Designing a helical minibinder against a DUF3828 protein

The target is a DUF3828 domain-containing protein from Alphaproteobacteria, possibly one domain of a longer chain. The starting site is a largely nonpolar helical surface flanked by loops.

Target sequence: MRIHALIITLAAAALAACSPPSTQKTEPPAEAGANRAIPDPAAVVSALYAPYIVADAQAPALADAAPWSAQMQADIAAMHTRTGDGDGPSLDFDPIIDAQDFQLSNILATTDAVVEGSHAVVRAQFNNIGEPQVVVYDLVWEDGRWKVDNIRTDEWDMRTIVTTPS

Starting binder, 81 residues: MIEELLEEAEELLEEYPDFNDEIVELFFEKIEDYMELIEENEEDGEGSPEYIEELYEKLENALRMFIEYLRYLEELEEAEQ

Computed backbone of the complex, before any changes:
């Protein structure tokens, strides 16, 4: 209720009431990804960045930062068991932003590959504190949705870090 | 354009009023923050043109991400049918 009321209020302030939608922009036909009955994996990756763009943003706890695959959930849990409280984990930065500090802009997720509707590769591009970054996501289809199975760049691989004893 | 993106988000939420999870809420907060900042800077005339343009770019980016997420939820809903 409050969320819908807030959007309507903002839309009324930003949109002229009774104005018909502008049809001047022709929608490209290439947005046909919705016709496969397979939800877009890029949307899952893009949504991971929502916590970073709100006022007074804090990075989420790692276990809650993504819809992790069953395997990555298990790998994160095993890492936390090995490192205990107060010991630094093998992963000492936020893999979603490839950094510890953030001021993000121009976030764009692009699907590079989908294999038989069960695995996907998505590339996230963004600027962080004015520097361009690229982070690659491996996703698997589990339990009726896309789950994040791994995160990597040219320099590191999250599963390798999380599963390597320190 | 911002106006068209707002209309698209509104249409999706009207069709799917149950789309209200934590991610949806975060997007609302940020979109509202940017719209308020733009309005304040334009009314006061104190904001630099570069800063106001940056706010519009961030608002557009947030709206595109929000719509992308809403469409993903729509696709999940239809797959459950």
């Amino acid at each position: 209720m409050r969320i819908h009321a807030l959007i309507i209020t903002l839309a009324a302030a930003a949109l002229a009431a009774c104005s018909p939608p502008s049809t001047q922009k022709t929608e490209p036909p290439a947005e046909a990804g919705a016709n496969r009955a397979i939800p877009d994996p890029a949307a899952v990756v893009s949504a991971l960045y929502a916590p970073y763009i709100v006022a007074d943003a804090q990075a989420p706890a790692l276990a809650d930062a993504a819809p992790w695959s069953a395997q990555m959930q298990a790998d994160i849990a095993a890492m936390h068991t090995r490192t205990g409280d107060g010991d630094g984990p093998s992963l000492d930065f936020d893999p979603i932003i490839d950094a510890q500090d953030f001021q993000l802009s121009n976030i764009l997720a692009t699907t590079d590959a989908v294999v038989e509707g069960s695995h996907a590769v998505v590339r996230a591009q963004f600027n962080n504190i004015g520097e361009p970054q690229v982070v690659v996501y491996d996703l698997v289809w589990e339990d009726g949705r896309w789950k994040v199975d791994n995160i990597r760049t040219d320099e590191w691989d999250m599963r390798t870090i999380v599963t390597t004893p320190s | 354009m911002i106006e068209e993106l707002l209309e698209e988000a509104e249409e999706l939420l009207e069709e799917y009023p149950d789309f209200n999870d934590e991610i949806v809420e975060l997007f609302f907060e940020k979109i509202e923050d940017y719209m308020e900042l733009i309005e304040e800077n334009e009314e006061d005339g104190e904001g630099s043109p570069e800063y106001i343009e940056e706010l519009y770019e961030k608002l557009e980016n947030a709206l595109r991400m929000f719509i992308e997420y809403l469409r993903y939820l729509e696709e999940l809903e239809e797959a459950e049918q």

All structures and binding effects here are computed rather than measured, and may be mistaken.

Binder helix 2 lays Ile23, Leu26, Phe27 and Lys30 over target Ala47, Ala50, Pro51, Ile53 and Val54. Alongside it, helix 3 runs from binder Asn61, which hydrogen-bonds to the backbone of target Asn106 and Ile107, to binder Tyr72, Glu75 and Leu76 around target Pro39. This design begins as the current lead.

The first mutant is L13D+A62E. Binder Leu13, on helix 1, has no steady target contact, and Ala62 grazes target Ile53. The pair is predicted to impair binding severely and is dropped. No reliable complex emerges; new charges at two nonpolar positions may disturb the binder's fold or its interface.

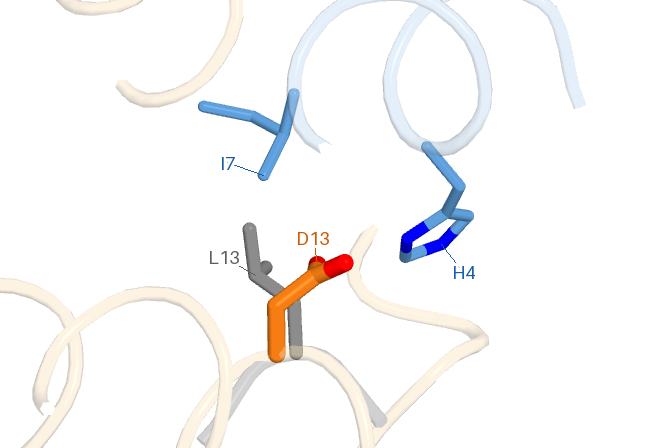
L13D laid onto the earlier pose, with the old side chain gray, the new one orange, and target His4 and Ile7 blue. Each close-up shows one of several predicted models, with close polar atoms joined by dashes; some don't hold up in repeat predictions, and the text doesn't count them.

E25V+M35A changes two helix 2 residues, neither in steady contact with the target. The modelled interaction gets weaker, so the starting design stays. The mutant cannot be placed with confidence, and the contacts do not explain the loss.

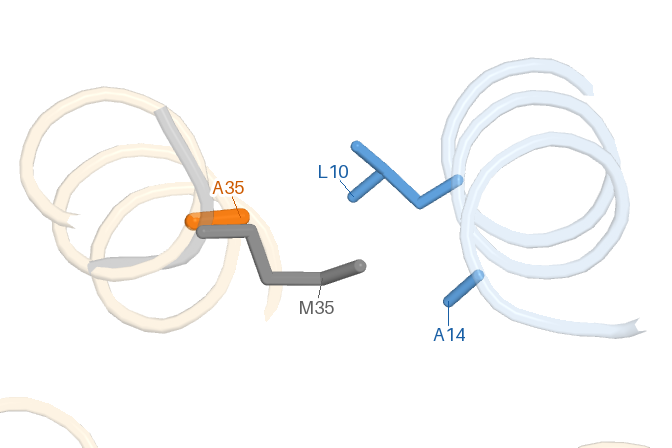
M35A laid onto the earlier pose, with target Leu10 and Ala14.

In V24A+R71F, binder Val24 and Arg71 likewise start without lasting partners. Predicted binding is about the same, and neither edit is kept. Binder Ala24 brushes target Ile3, while Phe71 finds nothing to hold. The pose shifts, bringing binder Leu13 and Phe28 against Ile3 and Leu6 of the target's N-terminal helix.

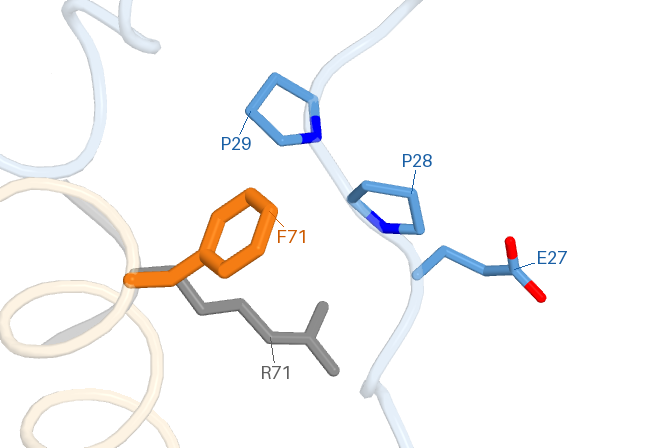
R71F, with target Glu27, Pro28 and Pro29.

L26K+K58M replaces binder Leu26, which rests on target Ala50, Pro51 and Val54, and Lys58 on helix 3, which skims target Ser105. This mutant is predicted to bind better and becomes the current lead. Lys26 retains only the Val54 contact, and Met58 just reaches target Gln103. Binder Ile23 and Phe27 also settle onto Val54, so the gain may come from reseating helix 2, though neither edit can be credited alone.

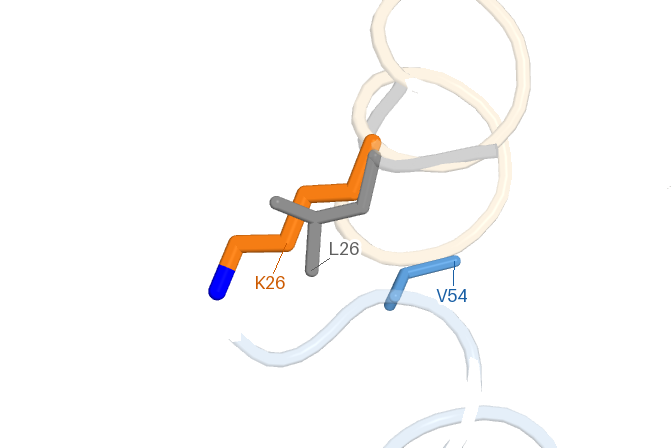
L26K and target Val54, with the old binder laid onto the new pose.

E25R+K30H alters binder Glu25, still without a partner, and Lys30, now lying against target Val54. The combination is computed to be unfavorable and is set aside. Arg25 makes no steady contact, while His30 covers target Ala50, Pro51 and Val54 in a different pose. Perhaps the ring does not fit the previous arrangement, although both mutants that remove Glu25 lose ground.

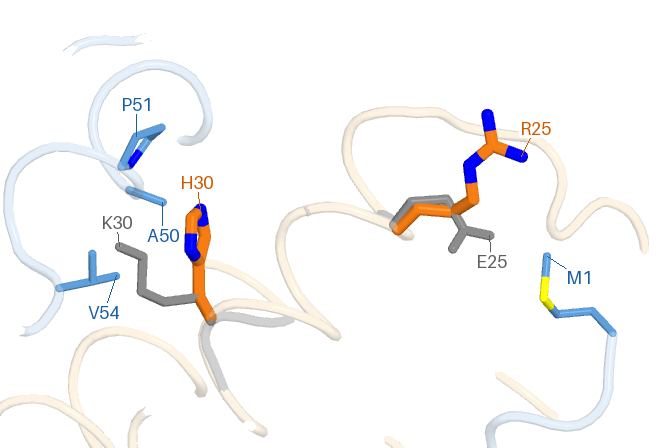
K30H and E25R, with target Met1, Ala50, Pro51 and Val54.

E10R reverses the charge of binder Glu10, a helix 1 residue with no steady target contact. The modelled interaction gets much weaker, and the edit is discarded. There is no dependable pose to inspect. Arginine might be repelled by the target's basic N-terminus, but that is conjecture.

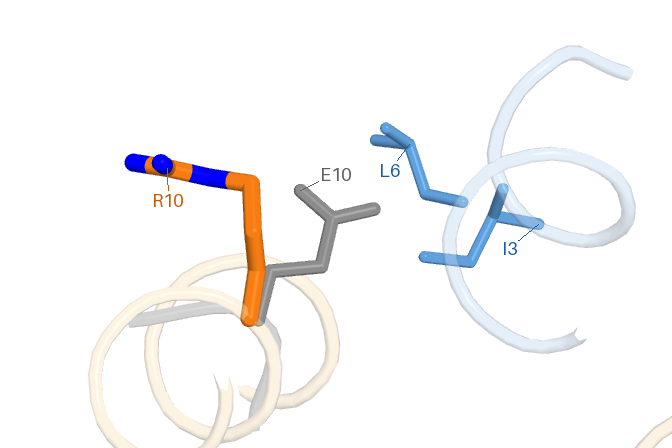
E10R laid onto the earlier pose, with target Ile3 and Leu6.

M58K+N61Q restores lysine where binder Met58 grazes target Gln103, and lengthens binder Asn61, which sits against target Ser105. The mutant is predicted to bind worse, and the current lead stands. Lys58 still only grazes Gln103. Gln61 meets target Ile53 and hydrogen-bonds to the backbone of Leu104 and Asn106, but binder Phe27 leaves Ile53 and binder Met65 leaves target Ala50. The longer amide may cost nearby packing, or the reversion may undo an earlier gain.

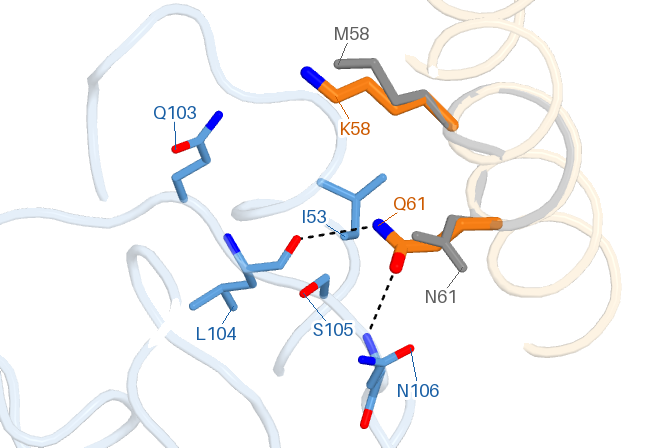
N61Q and M58K, with target Ile53, Gln103, Leu104, Ser105 and Asn106.

E14D+G45P edits binder Glu14 on helix 1 and Gly45 in a loop, neither of which engages the target. Together they are predicted to improve binding, and both join the current lead. Asp14 lightly touches target Ala13 in a shifted pose, and Pro45 has no partner. Such contacts explain little; proline may help by stiffening the loop.

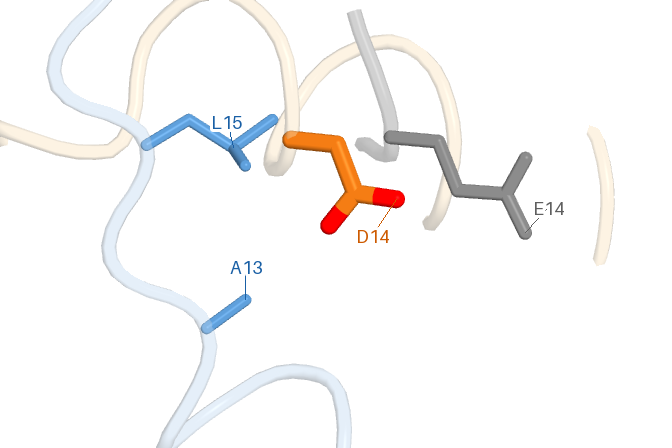
E14D, with target Ala13 and Leu15.

On helix 3, Y69M+E74I replaces binder Tyr69, which lies over target Ala47 and Ala50, and the unengaged Glu74. The result is computed to be strongly unfavorable and is not kept. Met69 hardly reaches Ala50, and Ile74 stays unengaged. Helix 1 gains contacts with the target's N-terminal helix, but binder Ile23 loses target Pro51. Alanines leave a shallow surface, which a broad ring probably covers better than a flexible chain.

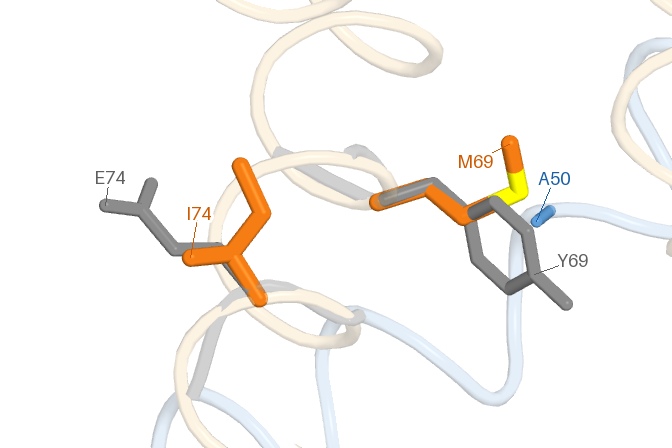
Y69M and E74I, with target Ala50.

L13Q+E74D makes binder Leu13, now against target Leu10, polar and shortens the free Glu74. Predicted binding hardly moves, leaving the current lead in place. Gln13 lies against target Ile3 and His4, binder Met35 picks up target Leu10, and Asp74 has no partner. One set of contacts seems to substitute for another.

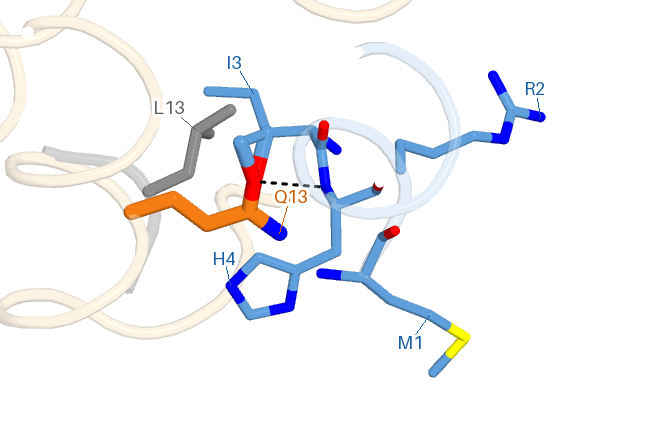
L13Q, with target Met1, Arg2, Ile3 and His4.

K26V+N61M removes binder Lys26, which touches target Val54, and Asn61, which rests on target Ser105 and hydrogen-bonds to the backbone of Leu104 and Asn106. These edits are predicted to impair binding and are dropped. Val26 moves onto target Ala50 and Pro51, and Met61 onto Ile53, while binder Phe27 loses Ile53 and Val54. A new salt bridge from binder Asp21 to target Arg145 apparently cannot offset the lost packing and hydrogen bonds.

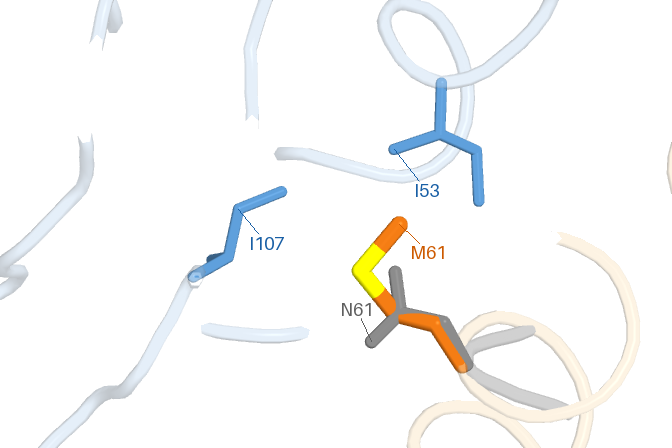
N61M, with target Ile53 and Ile107.

F19V+Y72F changes binder Phe19, a loop residue without a target partner, and Tyr72, which covers target Ala43, Val44 and Ala47. The modelled interaction is essentially unchanged, and the current lead remains. Val19 stays free, and Phe72 covers the same residues, suggesting that the ring matters more than its hydroxyl.

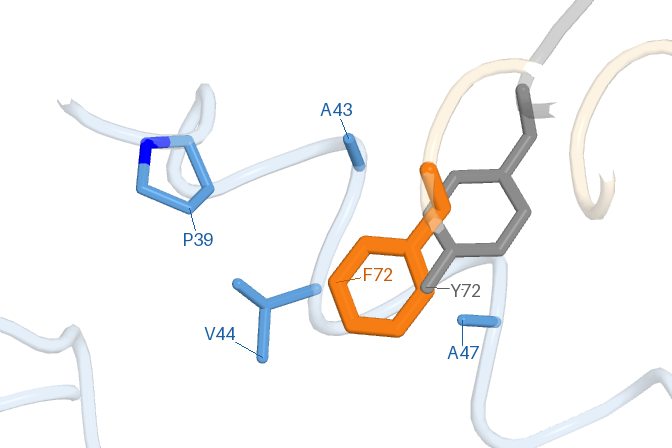
Y72F, with target Pro39, Ala43, Val44 and Ala47.

K30A trims binder Lys30, which leans on target Val54 and forms a salt bridge with target Asp56. This mutant is predicted to bind far better and becomes the current lead. Ala30 nestles against target Ile53 and Val54. Binder Ile23 returns to target Ala47 and binder Lys26 moves onto Ala50 and Pro51, although Phe27 loses Ile53. A small, helix-favoring side chain probably lets helix 2 seat more snugly, which can be worth more than a surface salt bridge.

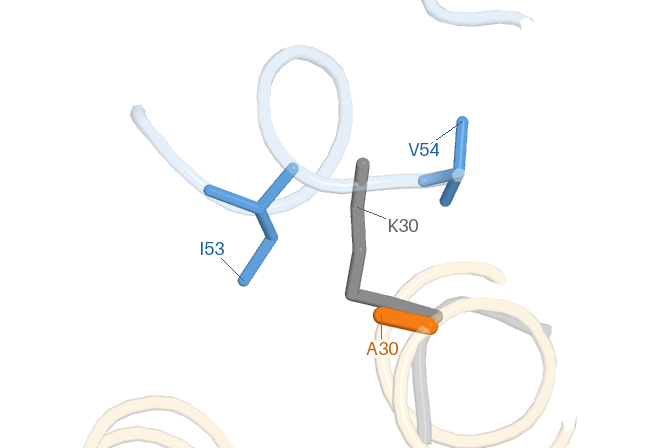
K30A, with target Ile53 and Val54.

F28I+E68Q replaces binder Phe28, against target Ile3 and Ile7, and Glu68, which touches target Ala43 and hydrogen-bonds to Ser46 close to Asp40. The modelled interaction gets stronger, and both edits are carried forward. Ile28 keeps Ile3, Gln68 keeps Ala43 and Ser46, and binder Phe27 regains target Ile53. The neutral amide plausibly relieves repulsion from Asp40 while preserving the hydrogen bond, though the smaller Ile28 may also contribute.

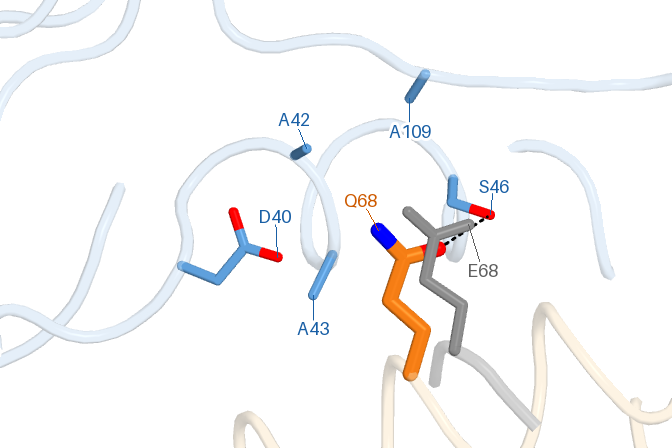
E68Q, with target Asp40, Ala42, Ala43, Ser46 and Ala109.

E3D+A62F alters two glancing contacts, binder Glu3 with target Ala14 and binder Ala62 with target Ile53. The pair is computed to be roughly neutral and is not adopted. Asp3 has no steady partner, while Phe62 presses against Ile53. Any benefit may be cancelled as binder Glu10 slips off target His4 and Ile7.

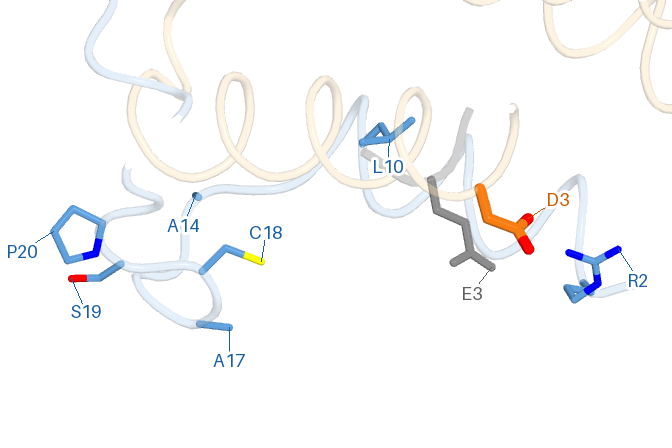
E3D, with target Arg2, Leu10, Ala14, Ala17, Cys18, Ser19 and Pro20.

The best design overall carries E14D+L26K+F28I+K30A+G45P+K58M+E68Q. It is predicted to bind far better than the start, with a confidently modelled interface.

Final sequence: MIEELLEEAEELLDEYPDFNDEIVEKFIEAIEDYMELIEENEEDPEGSPEYIEELYEMLENALRMFIQYLRYLEELEEAEQ

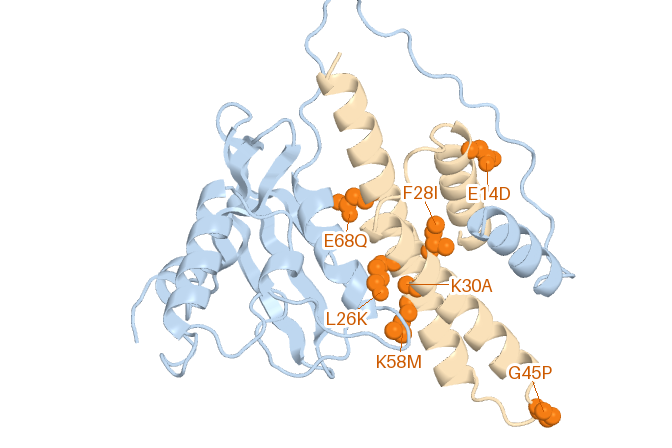
The final complex, with the target pale blue, the binder pale orange, and side chains that differ from the start as orange spheres.

The predictions favor close, mostly nonpolar packing across target Ala47 to Val54. Binder Ile23, Phe27 and Tyr69 supply the bulk, while position 30 does best small: alanine there is the only gain traced to a single edit. Lys26 and Met58 are favored as a pair.

Along helix 3, the models prefer asparagine at binder position 61 to meet the target's loop backbone, and a neutral hydrogen-bonding side chain at 68 beside target Asp40 and Ser46. Either tyrosine or phenylalanine serves at 72, with binder Glu75 and Leu76 covering target Pro39. The target's N-terminal helix offers a second surface, met by binder Leu6, Leu13, Ile28, Met35 and Phe66, with acidic Glu10, Asp14 and Glu32 near target His4 and Arg2.

The clearest thing to avoid is arginine at binder position 10. Paired edits also argue, less directly, against acids at 13 and 62, histidine at 30, longer side chains at 61, and replacing Glu25 or Tyr69. A new contact is worth judging by what it displaces, since several mutants gain one without any rise in predicted binding.